# Nanobody design against a DUF3489 domain-containing protein from Alphaproteobacteria

Target sequence: MKKPISKAKRLSKKDQLLGMLRRKNGASIAEMMKATGWQEHTVRGFLSATIRKKLGLNLCSDEATGSKRRYHVA

Starting nanobody, numbered sequentially: QVQLVESGGGLVQAGDSLRVSCAGSGFDFFYYIMGWFRQAPGKEREFVASIRGFISTDYADSVRGRFTISRDNAESMMYLQMNSLKPEDTAVYYCAAKRAGRYARSIRGNPDYWGQGTQVTVSS

In silico complex, binder last:
């Protein structure tokens, strides 16, 4: 029998985004949209309402502007 | 209903490692700070470790560097890896959960839910 390659369950979209945000290089809005299939306003709402407010995490971004800005959880 | 069920406790010798687990059900793990507390005979229950959002970990000074908390939200599991165990680590270990929020960043004072506990005994 091969090792359990099924990870029992797929990560939810919100868990997937949190994982992307905790990486050292973080993620851009476009990358998060692509990973989830969400529209931009949905991703931005998730960052503000869920990451910052509901989870109380320290959401940071780099100094880039517009679509190149990268977000991460410190 | 919210349930937290610990497992993996047992009898080990000083210097050994042991991993205890907590299975959660009835709530979305994503929104919760998860933690471990322990209670030795005749002592008050004390904080051991907690984790919020995969990376915001907190440890009691007595276990820092020896214990590692982790969580798997897809499986609704939390783990405590306990290395270099000492007889003073002997206790019932409790899983606990608290709803996270902007002003609820620590589980130390008032968890919302508790498990039944699992006994860890470290012989000298």
């Amino acid at each position: 029998m091969k090792k359990p390659i099924s990870k029992a369950k797929r990560l939810s979209k919100k868990d997937q985004l949190l994982g992307m945000l905790r990486r050292k290089n973080g993620a851009s809005i476009a990358e998060m949209m692509k990973a989830t299939g969400w529209q931009e306003h949905t991703v931005r709402g998730f960052l503000s309402a869920t990451i910052r407010k509901k989870l109380g995490l320290n959401l940071c971004s780099d100094e880039a502007t517009g679509s190149k800005r990268r977000y991460h959880v410190a | 209903q919210v349930q937290l069920v610990e497992s993996g406790g047992g009898l080990v010798q000083a210097g050994d490692s042991l991993r205890v687990s907590c299975a959660g059900s009835g709530f979305d793990f994503f929104y919760y700070i998860m933690g471990w507390f322990r209670q030795a005979p005749g002592k008050e229950r004390e904080f051991v470790a907690s984790i919020r959002g995969f990376i915001s970990t907190d440890y009691a000074d007595s276990v820092r560097g020896r214990f590692t908390i982790s969580r798997d939200n897809a499986e609704s599991m939390m783990y405590l890896q306990m290395n270099s165990l000492k007889p003073e680590d002997t206790a019932v270990y409790y899983c606990a959960a608290k709803r996270a929020g902007r002003y609820a960043r620590s589980i130390r004072g008032n968890p919302d839910y508790w498990g039944q506990g699992t006994q860890v005994t470290v012989s000298s």

All structures and binding effects here are computational predictions, not experimental measurements.

## 1. Positions 53, 56 and 105

Swap in Gly53 to Ala, Ser56 to Phe and Arg105 to Gln, and the nanobody ends up a stronger predicted binder. In CDR2, Ala53 meets target Leu57, while Phe56 covers target Leu57, Val73 and Ala74, which serine left largely untouched. In CDR3, Gln105 hydrogen-bonds to the target's Gly56 backbone. Added nonpolar contact plausibly helps, though no mutation is isolated. This mutant becomes the template.

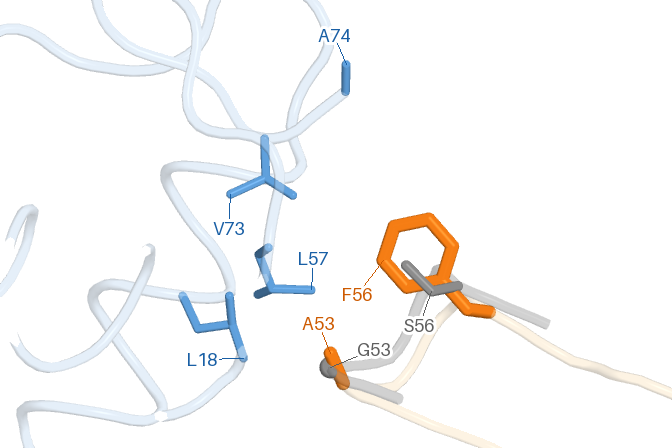
Ser56 to Phe and Gly53 to Ala beside target Leu18, Leu57, Val73 and Ala74, with old side chains gray, new ones orange and target residues blue. These views use one predicted model apiece and draw its polar contacts as dashes; the text counts only contacts that most of the models share.

## 2. Position 31

Put simply, Tyr31 to Phe is predicted to make the binder stick less tightly. This CDR1 ring keeps target Lys54 but trades target Lys14 for Thr50. The missing hydroxyl may suit these polar neighbors. The template stands.

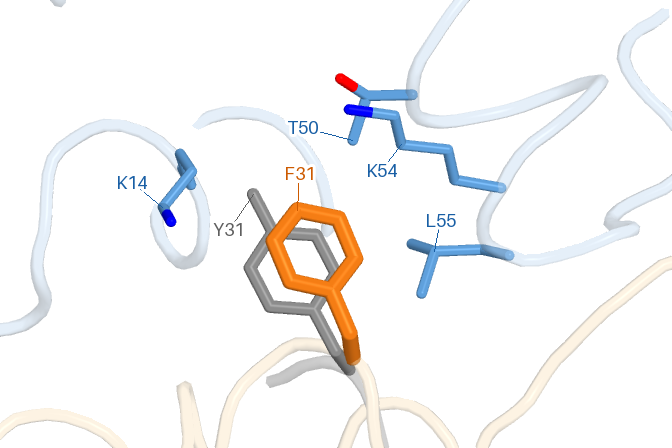
Tyr31 to Phe near target Lys14, Thr50 and Lys54.

## 3. Positions 30, 101 and 102

Flag on Phe30 to Val, Gly101 to Gln and Arg102 to Gly: a possible large loss of predicted affinity. The mutant has no reliable placement. In the template, which stays, Phe30 spans target Lys14, Asp15, Leu18, Phe46, Thr50 and Leu55, Gly101 forms a backbone hydrogen bond with target Lys54, and Arg102 leans on target Lys53. Valine may be too small to replace the ring, but blame cannot be assigned.

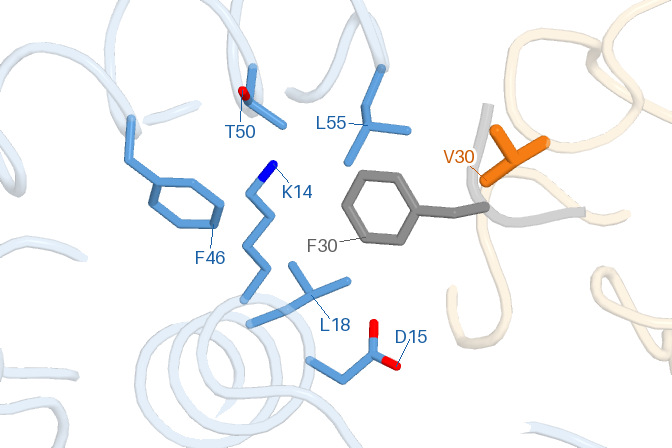
Phe30 to Val among target Lys14, Leu18, Phe46 and Leu55.

## 4. Positions 30, 31 and 52

Predicted binding after Phe30 to Met, Tyr31 to Phe and Arg52 to Met is weaker, and the binding mode is uncertain. Binder Arg52 only grazes the target in the template. Phe31 already costs something alone, so neither methionine can be judged. None is kept.

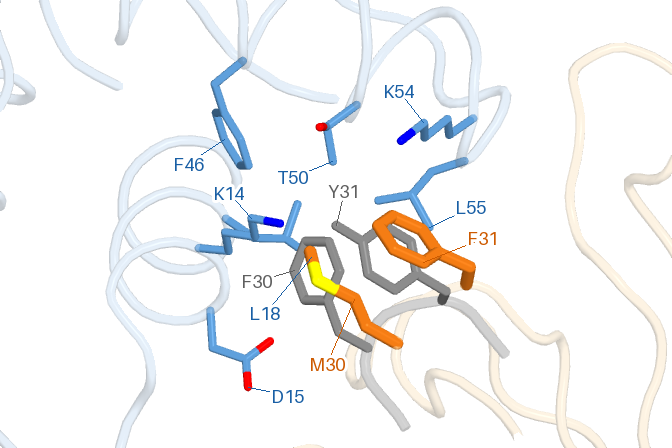
Phe30 to Met and Tyr31 to Phe near target Lys14, Lys54 and Leu55.

## 5. Positions 54, 101 and 102

Relative to the template, Phe54 to Leu with Gly101 to Tyr and Arg102 to Lys is predicted to bind worse. The mutant removes the ring lying against target Leu18 and Arg22 and again gives Gly101 a side chain. With no dependable pose, contacts cannot identify the cause. The template is unchanged.

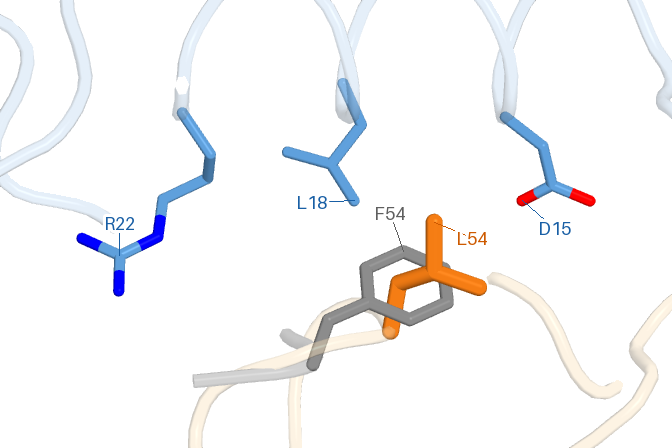
Phe54 to Leu near target Asp15, Leu18 and Arg22.

## 6. Position 54

Following Phe54 to Ile, the target is expected to be bound better than by the template. The side chain shifts from target Leu18 and Arg22 to Leu11 and Asp15, and binder Ile55 picks up target Leu18. Binder Arg52 regains a hydrogen bond to the target's Leu55 backbone. The smaller, branched residue may let CDR2 settle better, outweighing a lost salt bridge from binder Asp28 to target Lys14. Ile54 joins the template.

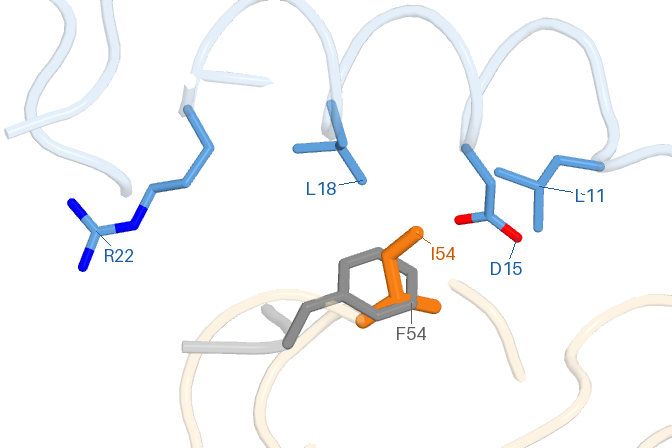
Phe54 to Ile among target Leu11, Asp15, Leu18 and Arg22.

## 7. Positions 52, 55 and 103

Swap in Arg52 to Leu, Ile55 to Tyr and Tyr103 to Gly, and predicted binding ends up much like the template's. Leu52 cannot make arginine's hydrogen bonds to the backbone of target Leu55 and Gly56. Tyr55 keeps target Leu18 and Arg22, adds Gly19 and hydrogen-bonds to the Asp15 backbone. Position 103 makes no lasting contact either way. Gains and losses may cancel, and the template stays.

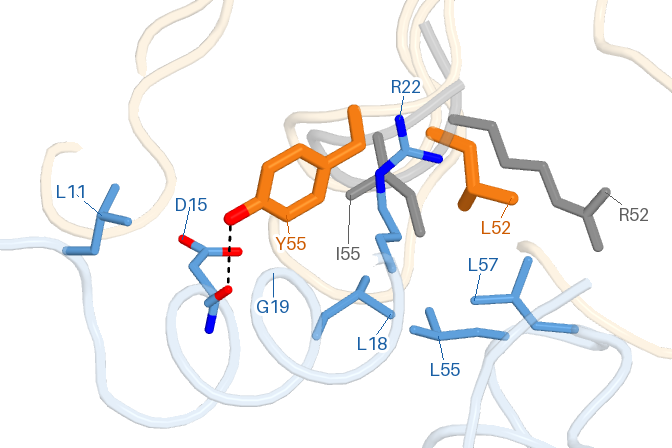
Ile55 to Tyr and Arg52 to Leu near target Asp15, Leu18, Arg22 and Leu57.

## 8. Position 30

Put simply, Phe30 to Tyr makes the binder stick far less tightly in the prediction. Tyrosine keeps target Lys14 and Leu55 and hydrogen-bonds to Asp15, but loses Leu18 and Thr50. In this template, the new bond apparently does not repay the lost packing. Phe30 stays.

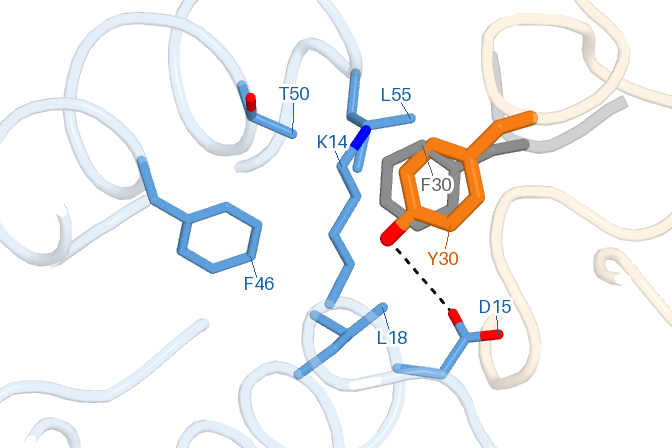
Phe30 to Tyr among target Lys14, Asp15, Leu18, Thr50 and Leu55.

## 9. Positions 30, 56 and 102

Flag on Phe30 to His, Phe56 to Thr and Arg102 to Glu: a possible steep drop in predicted affinity. No trustworthy pose emerges. Both phenylalanines give way to smaller, more polar residues, which may forfeit packing around target Leu18, Leu57 and Val73, though the effects cannot be separated. The template stands.

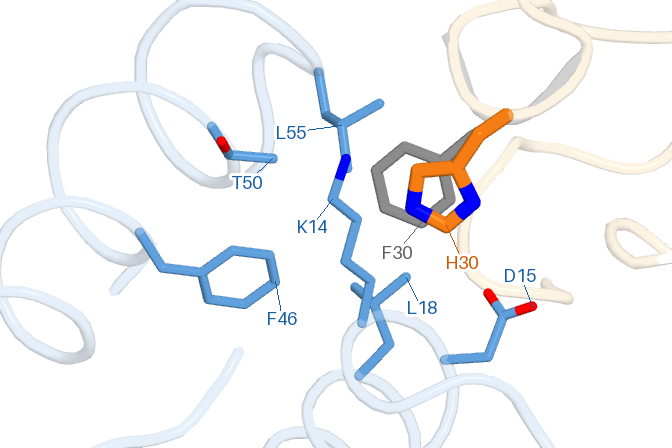
Phe30 to His, laid onto the template's pose, near target Lys14, Leu18 and Leu55.

## 10. Position 52

Modelled binding after Arg52 to Leu is about the same. Leucine still touches target Leu57 but gives up the backbone hydrogen bonds, while binder Ala53 gains target Leu18. Those bonds therefore look dispensable. The template keeps arginine.

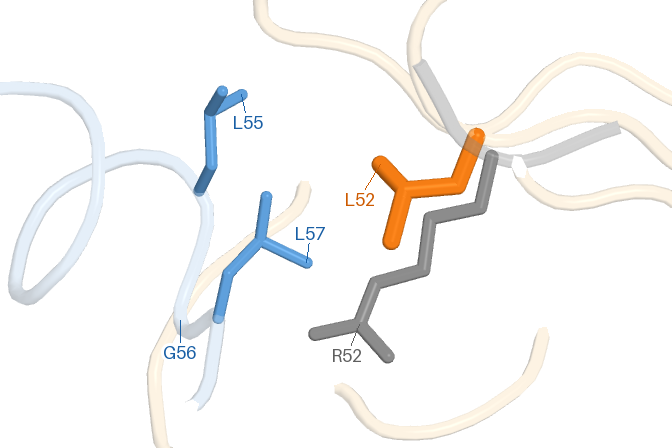
Arg52 to Leu beside target Leu55, Gly56 and Leu57.

## 11. Position 55

Relative to the template, Ile55 to Trp probably binds worse, by prediction. Tryptophan keeps target Leu18 and Arg22 and adds Gly19, so the contacts do not explain the loss. It does lack the hydrogen bond that tyrosine makes here. Ile55 stays.

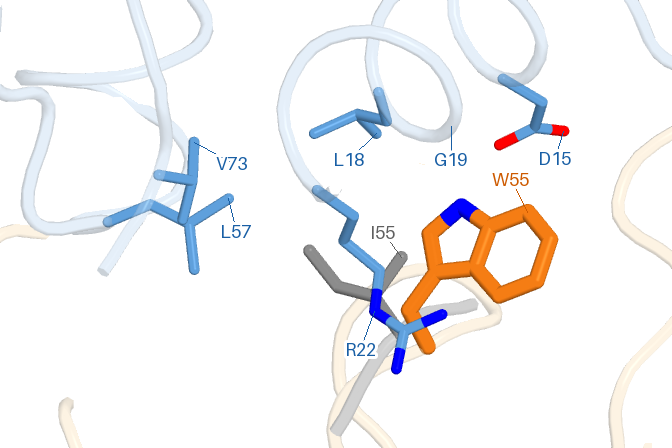
Ile55 to Trp near target Leu18, Gly19 and Arg22.

## 12. Positions 30, 52 and 55

Following Phe30 to Tyr, Arg52 to Leu and Ile55 to Tyr, the target is predicted to be bound better than by the template. Tyr30 hydrogen-bonds to target Asp15, and Tyr55 bonds to that residue's backbone while lying along target Asp15, Leu18, Gly19 and Arg22. Leu52 only brushes the target, and binder Phe56 gains target Leu18.

Tyr30 makes the same contacts as in mutant 8, where it fares badly, and the other two mutations bring no gain in mutant 7. The benefit seems to lie in the combination, perhaps because CDR2 now covers the Leu18 surface that Tyr30 vacates. All three enter the template.

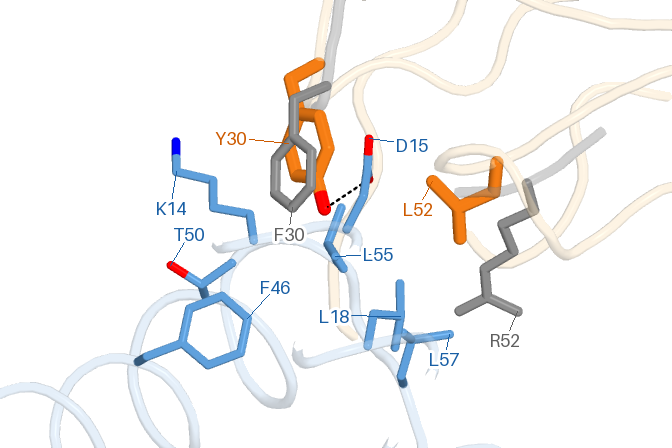
Phe30 to Tyr and Arg52 to Leu near target Asp15, Leu18, Leu55 and Leu57.

## 13. Position 102

Swap in Arg102 to Tyr, and the binder is expected to bind about as well as the template. Both side chains only skim target Arg52, Lys53 and Gly56, which suggests that little depends on them. The template is unchanged.

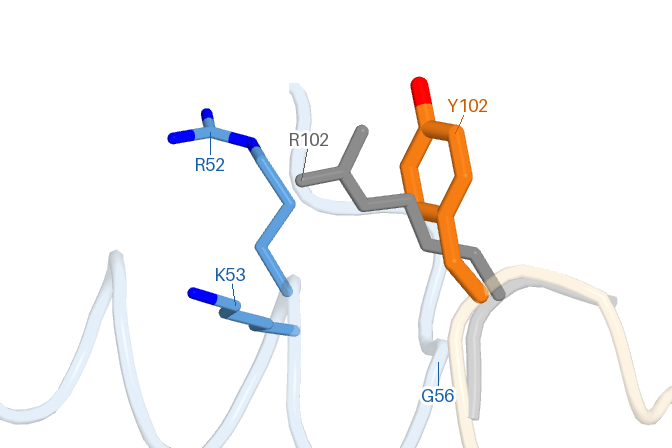
Arg102 to Tyr near target Arg52, Lys53 and Gly56.

## 14. Positions 30, 31 and 105

Put simply, Tyr30 to Trp, Tyr31 to Phe and Gln105 to Asp together make predicted binding far weaker. Trp30 keeps a hydrogen bond to target Asp15 and reaches Phe46 and Thr50. However, Phe31 loses tyrosine's hydrogen bond to target Lys14, and Asp105 loses the bond to the target's Gly56 backbone. Binder Arg99 also comes close to target Lys54, a like charge. Any of these changes may contribute, and the template stays.

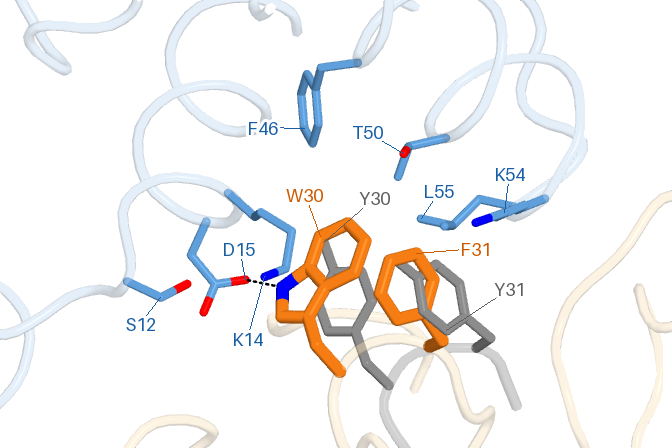
Tyr30 to Trp and Tyr31 to Phe near target Lys14, Asp15, Phe46 and Lys54.

## 15. Position 105

Flag on Gln105 to Asn: possibly no effect on predicted affinity. The shorter amide loses the hydrogen bond to the target's Gly56 backbone and finds no stable replacement, so that bond seems to contribute little. Gln105 is retained.

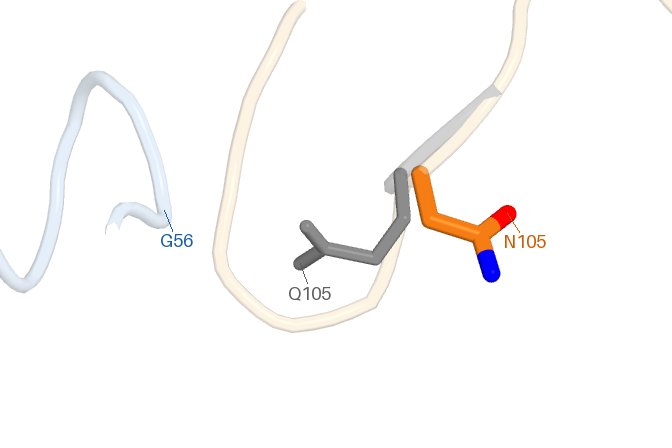
Gln105 to Asn near target Gly56.

## 16. Positions 54, 100 and 101

Computed binding after Ile54 to Ser, Ala100 to Gln and Gly101 to Met is much weaker. Ser54 replaces packing against target Asp15 with a hydrogen bond, and Gln100 adds one to the backbone of target Leu55, which it still touches. Met101 loses glycine's backbone bond to target Lys54. The loop may need glycine's flexibility to make that bond, though this is not isolated. None is kept.

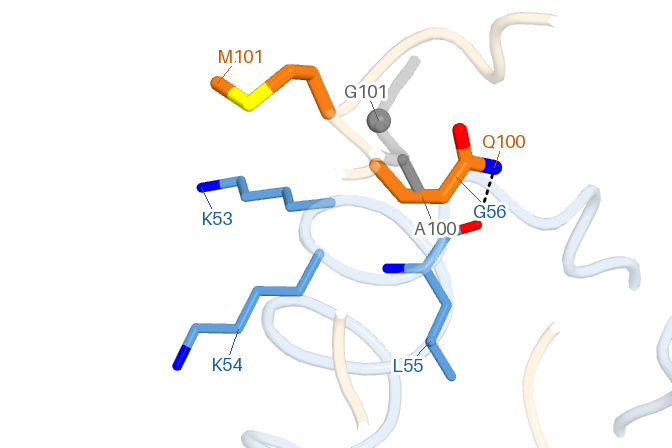
Ala100 to Gln and Gly101 to Met beside target Lys53, Lys54, Leu55 and Gly56.

## 17. Positions 30, 100 and 101

Relative to the template, Tyr30 to Phe with Ala100 to Tyr and Gly101 to Thr is predicted to bind far worse. Phe30 cannot hydrogen-bond to target Asp15, and larger residues may crowd CDR3 against target Lys54 and Leu55. No credible pose is available to check either idea. The template stands.

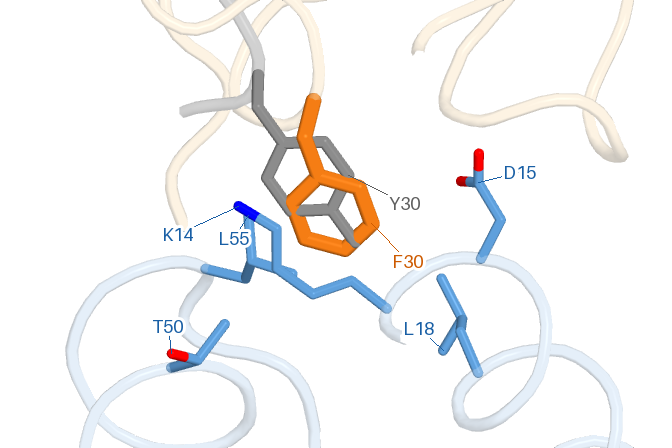
Tyr30 to Phe among target Lys14, Asp15, Leu18 and Leu55.

## What the predictions favor

Mutant 12 is the best design, with a confidently modelled interface and far better predicted binding than the start. It carries Tyr30, Leu52, Ala53, Ile54, Tyr55, Phe56 and Gln105.

Final sequence: QVQLVESGGGLVQAGDSLRVSCAGSGFDFYYYIMGWFRQAPGKEREFVASILAIYFTDYADSVRGRFTISRDNAESMMYLQMNSLKPEDTAVYYCAAKRAGRYAQSIRGNPDYWGQGTQVTVSS

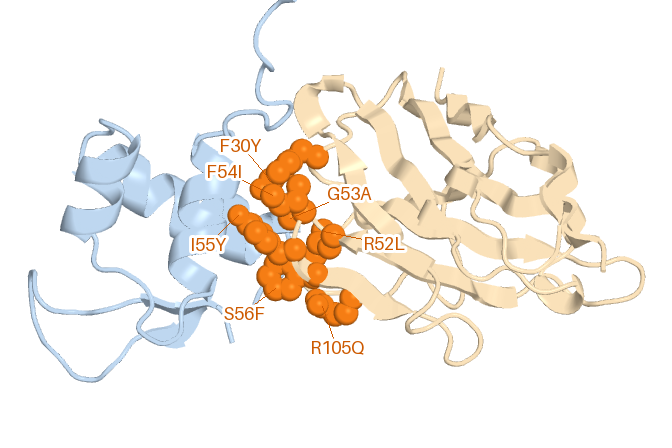
The final complex, with the target pale blue, the binder pale orange and side chains that differ from the start as orange spheres.

The predictions favor hydroxyl-bearing rings against the target helix running from Lys14 to Arg22. Binder Tyr30 and Tyr55 bond to target Asp15, and Tyr31 to target Lys14. Compact Ile54 sits against target Asp15, while Phe56 covers the largely nonpolar surface of target Leu18, Leu57 and Val73. In CDR3, small Ala100 and Gly101 fit against target Leu55 and the Lys54 backbone. Framework Asp72 adds a salt bridge to target Lys9. Binder positions 52, 102 and 105 tolerate the single substitutions tested.

The predictions disfavor Phe31, Trp55, and Tyr30 without its accompanying CDR2 mutations. Every mutant that replaces Gly101 or puts a smaller residue than phenylalanine at position 30 also fares worse, though always alongside other mutations. Those changes are best avoided, and CDR1 and CDR2 are best judged together.